The site on the GSK3-beta interaction protein from Hydra vulgaris poses a problem of mixed chemistry. Its largely helical surface sets leucines and aromatic rings among lysines, glutamates and amides, so a binder has to cover nonpolar groups without stranding polar ones away from water.

Target sequence: MEVQYMSLKEDAEVLINEVSYAVKNISISSSLPSSDNCVFLNIETKENALFTVRLSPQGFQVVSHALDKDENGSTTYPRVYETVYSLLENISESYVTVFGNALSVKLNALKDLQEKNAE

Starting binder, an 85-residue miniprotein: MISLKKIFYFIFKSKNGEKILKKEIKKLKKFLKKRPKFKREYEQAKQLQELFEIAIKEKNPKKKKERMRLIFEVFVLLMQAALSQ

Computed backbone of the complex, before any changes:
Amino acid sequence: MEVQYMSLKEDAEVLINEVSYAVKNISISSSLPSSDNCVFLNIETKENALFTVRLSPQGFQVVSHALDKDENGSTTYPRVYETVYSLLENISESYVTVFGNALSVKLNALKDLQEKNAE
Amino acid sequence: MISLKKIFYFIFKSKNGEKILKKEIKKLKKFLKKRPKFKREYEQAKQLQELFEIAIKEKNPKKKKERMRLIFEVFVLLMQAALSQ
Repeated sequence: MEVQYMSLKEDAEVLINEVSYAVKNISISSSLPSSDNCVFLNIETKENALFTVRLSPQGFQVVSHALDKDENGSTTYPRVYETVYSLLENISESYVTVFGNALSVKLNALKDLQEKNAE
Repeated sequence: MISLKKIFYFIFKSKNGEKILKKEIKKLKKFLKKRPKFKREYEQAKQLQELFEIAIKEKNPKKKKERMRLIFEVFVLLMQAALSQ
């Protein structure tokens, strides 16, 4: 095997850390069963919308508009997103703005730091 | 946290880290330029590139490390934009 295996749960932990600034809450569901091929994420957006999302090797799929609930038996939410970023852009109206503001804040901090230290 | 911390240490332990980051910022800038959806991010990537070129010339190691950390954090955010399509 040429590929270093990371478990799906480890992948989820990395992406949770990367996007937590842009949501009210994101965590791995402890109530829904997980496996090597399936992890469930609970997401509360900054606009207070709730989602349970299935993470699998195919990507991210909304399975309900609630926490800790898998309702995708009817295929109500058929879209599978390749990245958590494309998921968040779709399900959270504020995501692009929060992301852009965080980016601007860090750029301004960097600019200020270099100007402050130039003296 | 794991990947950010690793790459951050790589930058400060090796001059190759700075060359890699420089190359990746340029690639990201080209990617964002081609997509009108990312016009704001493209301008931010241009700013990042300019700030990177200033930071690599900083002689004070403490100031340089602090600036490189912020540059990398901005780069990660811009990469997230590129992957959000």

All structures and binding effects here are model predictions, not experimental findings. Every replacement is in the binder, and each mutant is made from and compared with the incumbent, the best design so far.

## Mutant 1: M1H/S84A

M1 lies in the binder's opening loop and S84 in helix 4. Neither has assignable contacts, because the starting design cannot be placed reliably on the target. Predicted binding of M1H/S84A is stronger than that of the start, and it becomes the incumbent.

H1 grazes target E82, and A84 rests against target Y85. Alanine may suit both the helix and the neighbouring ring better than serine, but the two replacements cannot be separated.

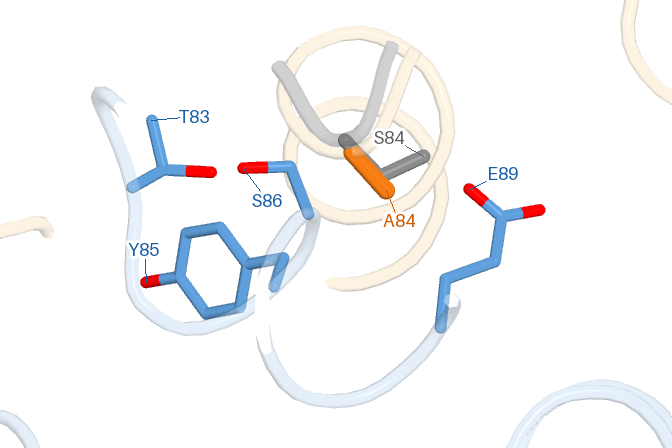
S84A near target T83, Y85, S86 and E89, with the old side chain gray, the new one orange and target residues blue, as in all close-ups. The close-ups each come from a single predicted structure, whose polar contacts are dashed; the text follows the consensus of the predictions, so the two can differ.

## Mutant 2: I71V

I71, in helix 4, lies against target L110. In predicted binding, I71V has the advantage over the incumbent and is carried forward.

Valine keeps the L110 contact, and binder Q47 now meets target L107. Losing a methyl group may let the helices settle more comfortably on the target.

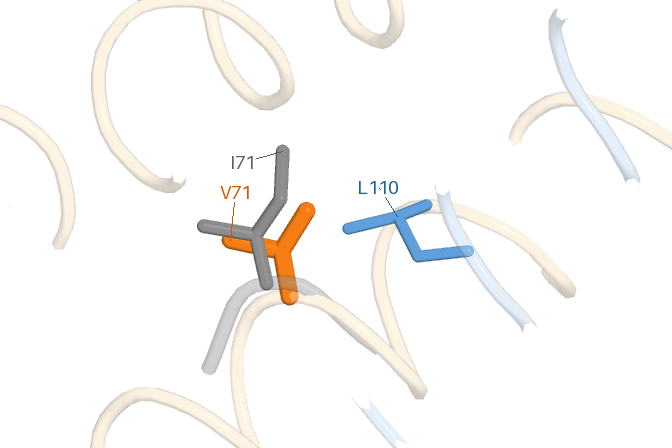
I71V beside target L110.

## Mutant 3: L77F

L77, in helix 4, touches target F99, L103 and K106. L77F leaves the predicted stability of the complex about unchanged and is not adopted.

The ring also reaches target Y21 and A102, and binder K6 meets target M6, but the backbone of binder A84 loses a hydrogen bond to target S86. These gains and losses may cancel.

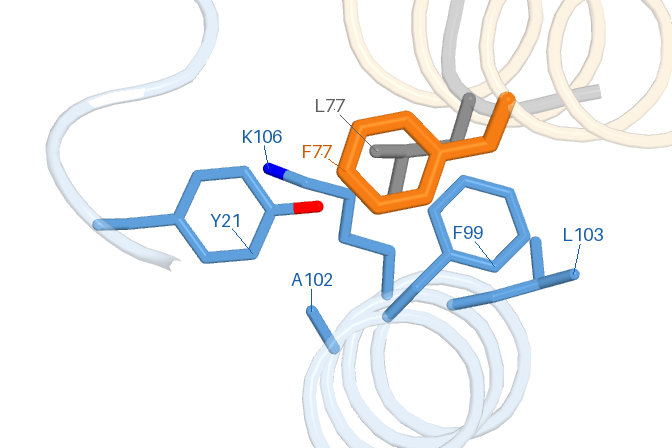
L77F among target Y21, F99, A102, L103 and K106.

## Mutant 4: R67H

R67, in helix 4, runs along target L110, Q114 and N117 and hydrogen-bonds to the backbone of L113. After R67H, the binder is predicted to hold the target more loosely than the incumbent does, so arginine stays.

Histidine touches target L113 and Q114 and hydrogen-bonds to N117, while binder L51 gains contact with Q114. However, position 67 loses L110 and the backbone bond, perhaps because a compact ring cannot follow the surface as a flexible chain does.

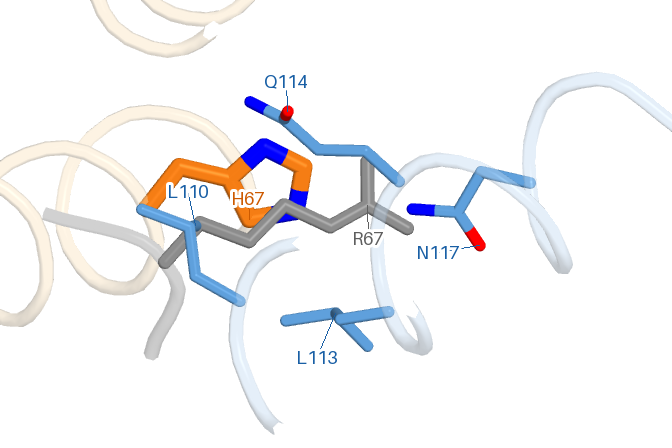
R67H with target L110, L113, Q114 and N117.

## Mutant 5: L77D

Here L77, the leucine against target F99, L103 and K106, becomes aspartate. Relative to the incumbent, L77D greatly weakens the predicted association and is discarded.

The model no longer finds a reliable binding arrangement. Burying a short carboxylate among nonpolar side chains probably costs more in lost hydration than the nearby lysine can repay.

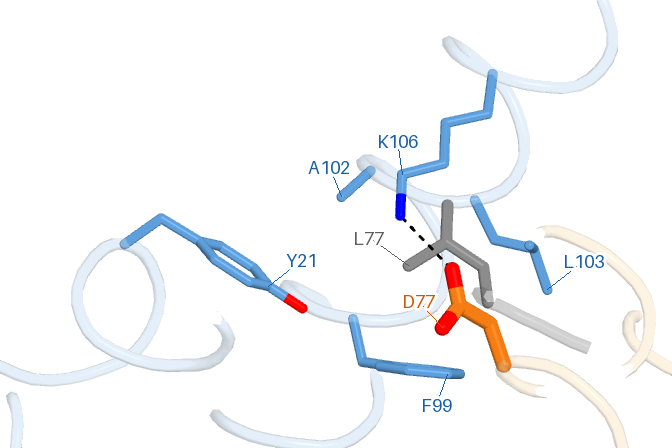
L77D with target Y21, F99, A102, L103 and K106.

## Mutant 6: A55G

A55, in helix 3, only brushes target Q114. The A55G mutant's predicted binding is far weaker than the incumbent's, and alanine is retained.

The binder's placement again becomes uncertain. So faint a contact hardly explains this; more likely, glycine's flexibility and missing methyl group unsettle the helix or its packing within the binder.

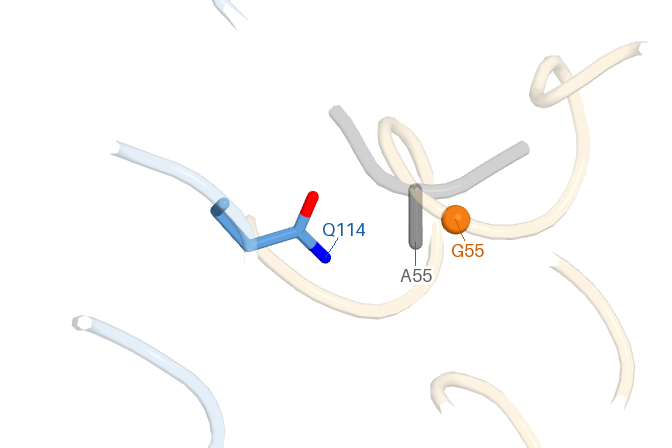
A55G near target Q114.

## Mutant 7: E41Y

E41, in helix 3, has no persistent contact with the target. Against the incumbent, E41Y holds a large advantage in predicted binding and takes its place.

Tyrosine lies on target F99 and L103. Elsewhere, binder Q47 gains a hydrogen bond to target K111, and binder A84 meets target E89. The ring probably covers a hydrophobic patch that glutamate leaves unused.

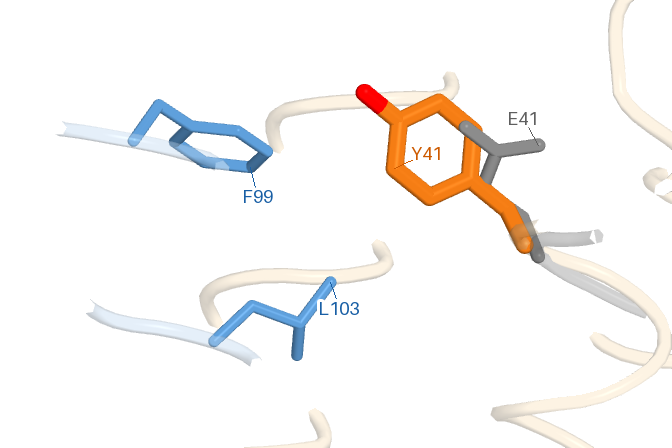
E41Y beside target F99 and L103.

## Mutant 8: S3N

S3, in the opening loop, makes glancing contact with target V14. S3N has essentially no effect on the computed stability of the complex, so serine stays.

Asparagine finds no lasting partner. The hydrogen bond from binder Q47 to target K111 disappears, as does the contact of binder L70 with target A109, suggesting that neither is decisive.

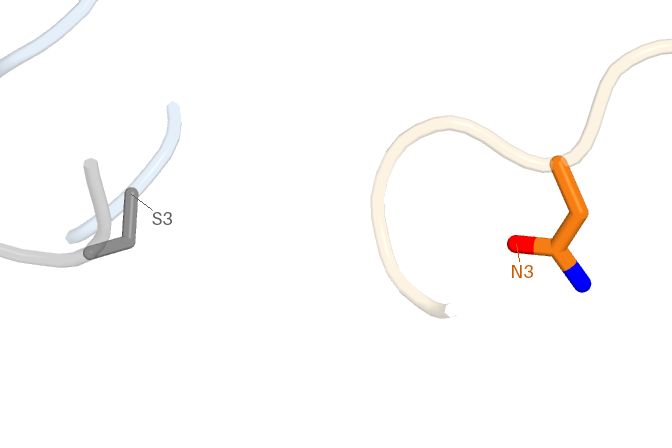
S3N, with the old binder laid onto the new pose and no target residue close enough to be drawn.

## Mutant 9: I2V/I54T/R67E/L77F

I2, in the opening loop, has no regular partner, and I54, in helix 3, touches target Q114. R67 now lies along target L110, L113 and Q114, hydrogen-bonding to Q114 and the L113 backbone, while L77 meets target F99, L103 and K106. With all four replaced, the binder is expected to hold on more tightly than the incumbent, and the set is carried forward.

V2 skims target D11, T54 stays on Q114, and F77 adds Y21 and A102. E67 keeps arginine's packing partners and the Q114 bond despite the reversed charge. Binder L4 loses target E18. No single replacement can be credited, and L77F alone was a tie.

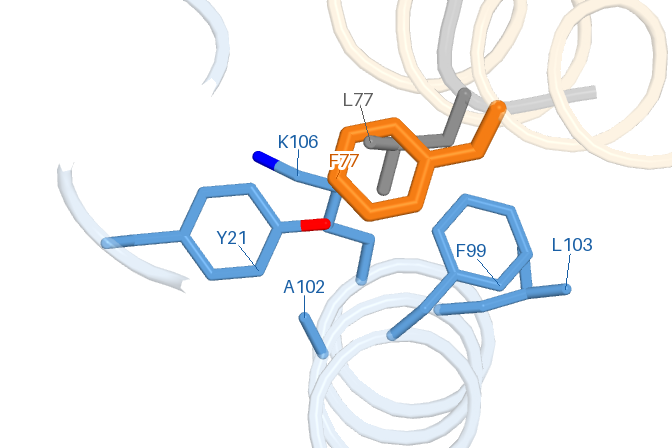
L77F, one of the four replacements, among target Y21, F99, A102, L103 and K106.

## Mutant 10: S3F/Q80L

In the current incumbent, S3 touches target V14 and hydrogen-bonds to E18, while Q80, in helix 4, rests on target Y85 and F99. S3F/Q80L sharply weakens the modelled association and is dropped.

F3 makes no lasting contact, and L80 has the same partners as glutamine. Both replacements remove polar groups without reaching new target residues. The lost E18 bond may contribute, but the contacts do not account for so large a decline.

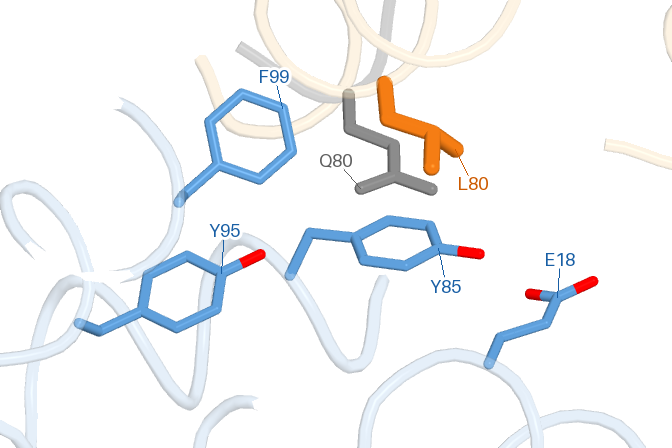
Q80L with target E18, Y85, Y95 and F99.

## Mutant 11: H1M/E67Q/V74I/F77L

H1 touches target F60 and hydrogen-bonds to the E82 backbone. In helix 4, E67 lies along target L110, L113 and Q114, V74 meets K106 and L107, and F77 spans Y21, F99, A102, L103 and K106. This mutant's predicted binding is on par with that of the incumbent, which stays.

M1 disengages and L77 gives up Y21, while I74 adds L110 and Q67 keeps glutamate's contacts, including the Q114 hydrogen bond. Binder E73 gains target K106, but binder S3, L51 and V71 lose their links to target E18, Q114 and L110, respectively. The changes may offset one another.

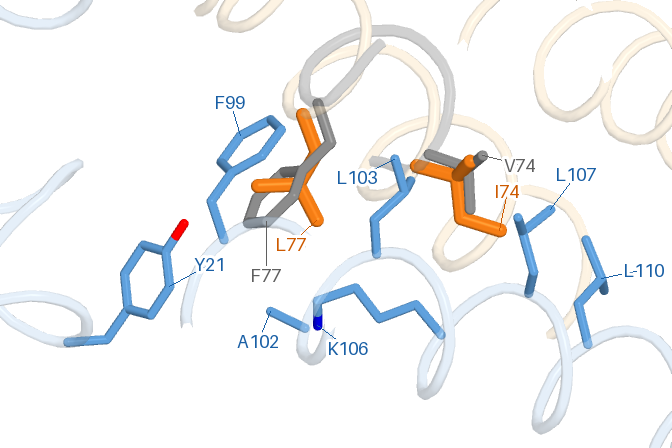
F77L and V74I with target Y21, F99, A102, L103, K106, L107 and L110.

## Mutant 12: Q47E

Q47, in helix 3, hydrogen-bonds to target K111. In predicted binding, Q47E and the incumbent tie, so glutamine remains.

Glutamate forms a salt bridge with K111 and lies against both it and target L107. The charge pair probably repays little more than the cost of drawing both groups out of water.

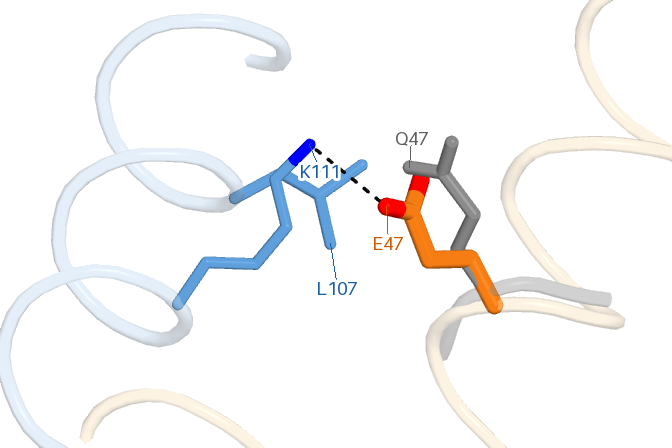
Q47E beside target L107 and K111.

## Mutant 13: Q44R/L51V/E67M/A81R

In helix 3, Q44 touches target L103 and L107, and L51 touches L110, K111 and Q114. In helix 4, E67 lies along target L110, L113 and Q114, hydrogen-bonding to the last, and A81 meets F99. Together, these replacements are predicted to destabilize the complex severely, and none is kept.

R44 adds a hydrogen bond to target S104, and R81 reaches V96 and forms a salt bridge with E89. However, V51 loses K111, M67 loses L110 and the Q114 bond, and binder Q80 leaves F99. Poorer packing and bulky charges beside nonpolar surface are plausible causes, though none is isolated.

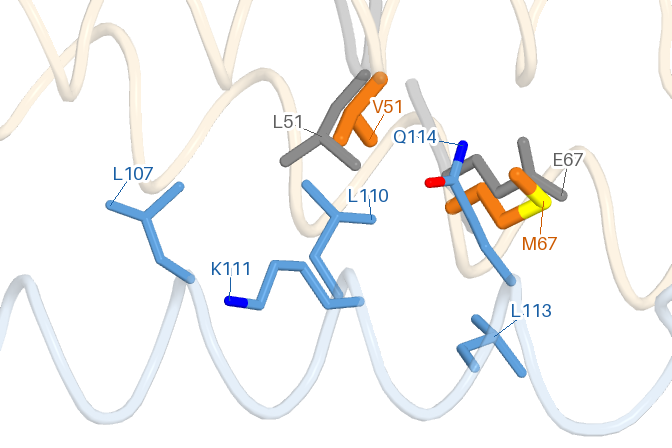
L51V and E67M with target L107, L110, K111, L113 and Q114.

## Mutant 14: Y41E

Y41 covers target F99 and L103, and this replacement restores the starting residue. After Y41E, the binder's predicted hold is looser than the incumbent's, so tyrosine stays.

Glutamate again finds no stable partner, and binder L78 loses target L103. The reversal supports the inference that the ring helps by covering this hydrophobic patch.

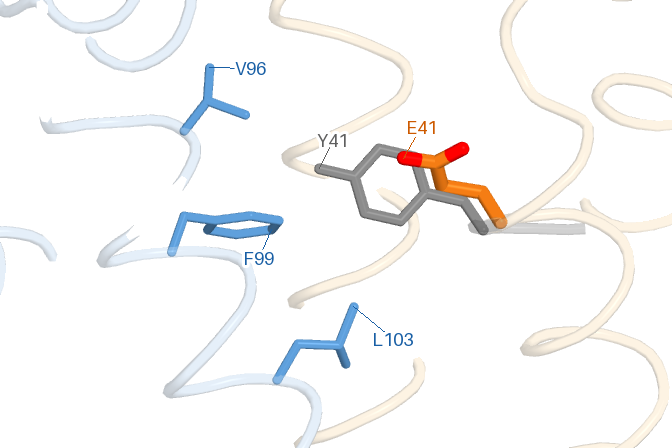
Y41E near target V96, F99 and L103.

## Mutant 15: Q85M

Q85, the binder's last residue, lightly touches target S86 and E89. Relative to the incumbent, Q85M hardly alters the predicted association and is not retained.

Methionine makes no consistent contact. This chain end is probably too mobile to contribute much with either side chain.

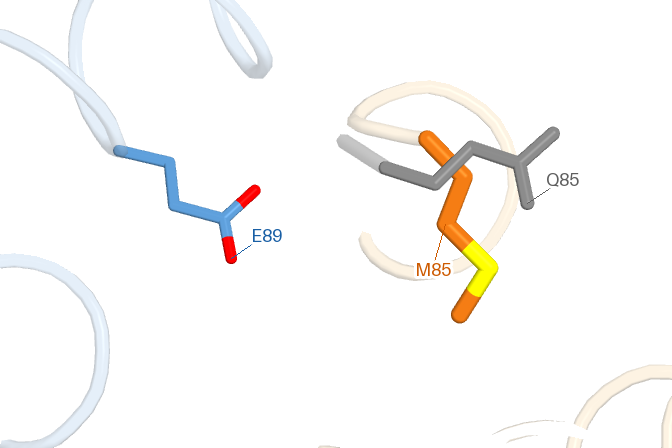
Q85M near target E89.

## Mutant 16: K6R

Binder K6, in helix 1, lies against target M6. Predicted binding of K6R matches that of the incumbent, which keeps its lysine.

Arginine makes the same contact. Both residues offer a long chain with a positive tip, which seems to serve equally well here.

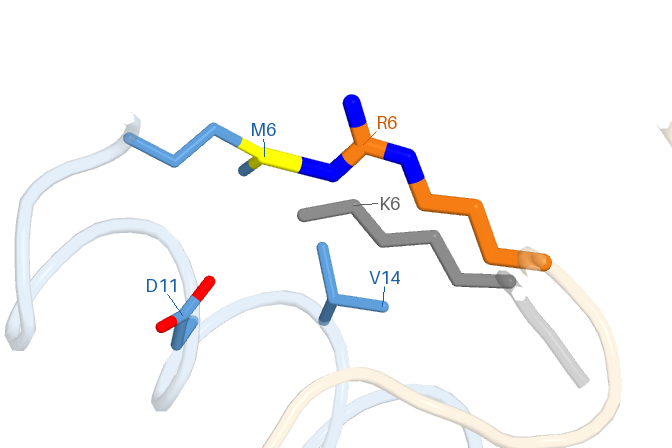
K6R with target M6, D11 and V14.

## Mutant 17: L4M/E73D/F77Y/L83V

L4, in helix 1, touches target Y85. In helix 4, E73 forms a salt bridge with target K106, F77 spans Y21, F99, A102, L103 and K106, and the L83 backbone hydrogen-bonds to target T83. Comparing predicted binding, the advantage goes to the incumbent, and the set is rejected.

M4 disengages, D73 keeps the salt bridge, and V83 touches target T83 and Y85 without the backbone bond. Y77 loses Y21 and K106, perhaps shifting to accommodate its hydroxyl, but any of the four could be responsible.

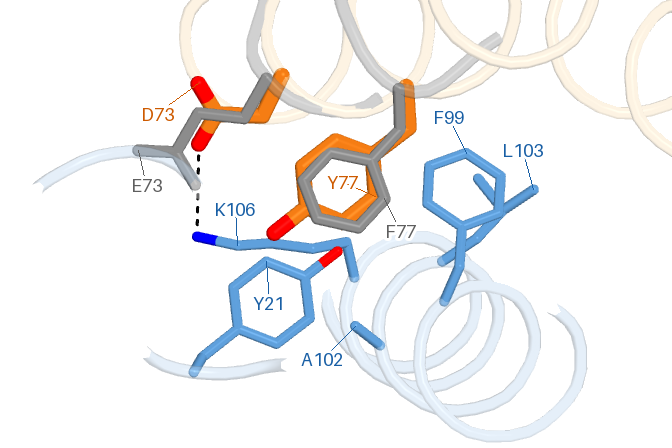
F77Y and E73D with target Y21, F99, A102, L103 and K106.

## The final design and the target's preferences

The best design overall is mutant 9, which carries M1H/I2V/E41Y/I54T/R67E/I71V/L77F/S84A. Its interface is modelled with confidence, and its predicted binding is far stronger than that of the start.

Final binder: HVSLKKIFYFIFKSKNGEKILKKEIKKLKKFLKKRPKFKRYYEQAKQLQELFETAIKEKNPKKKKEEMRLVFEVFVFLMQAALAQ

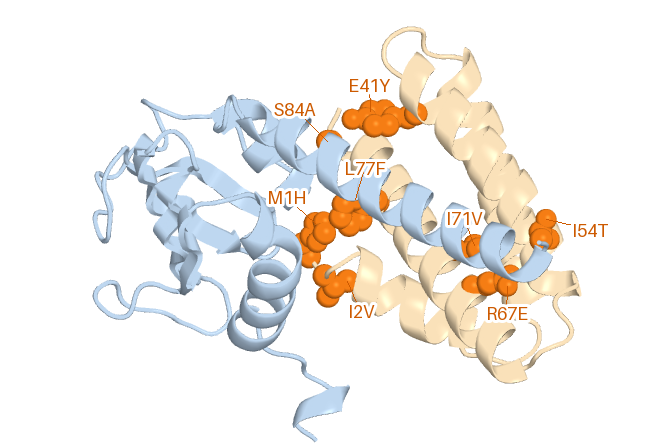
The whole final complex, with the target pale blue, the binder pale orange and side chains that differ from the start as orange spheres.

The predictions favor binder helices 3 and 4 covering the target's hydrophobic strip of F99, L103, L107 and L110. The clearest preferences are tyrosine over glutamate at binder position 41, leucine or phenylalanine at 77, and valine over isoleucine at 71. Binder L51, L70, V74, L78 and A81 complete this nonpolar face, though they are not tested singly.

At binder position 67, the models appear to favor a flexible polar chain that lies along target L110 and offers a hydrogen bond near L113 or Q114, as arginine, glutamate and glutamine do. Binder positions 6, 47 and 85 tolerate the replacements tried, and an added salt bridge to target K111 brings no predicted gain.

The predictions argue against aspartate at binder position 77, glycine at 55 and histidine at 67. They also disfavor the combinations S3F/Q80L, Q44R/L51V/E67M/A81R and L4M/E73D/F77Y/L83V, without showing which members do the harm.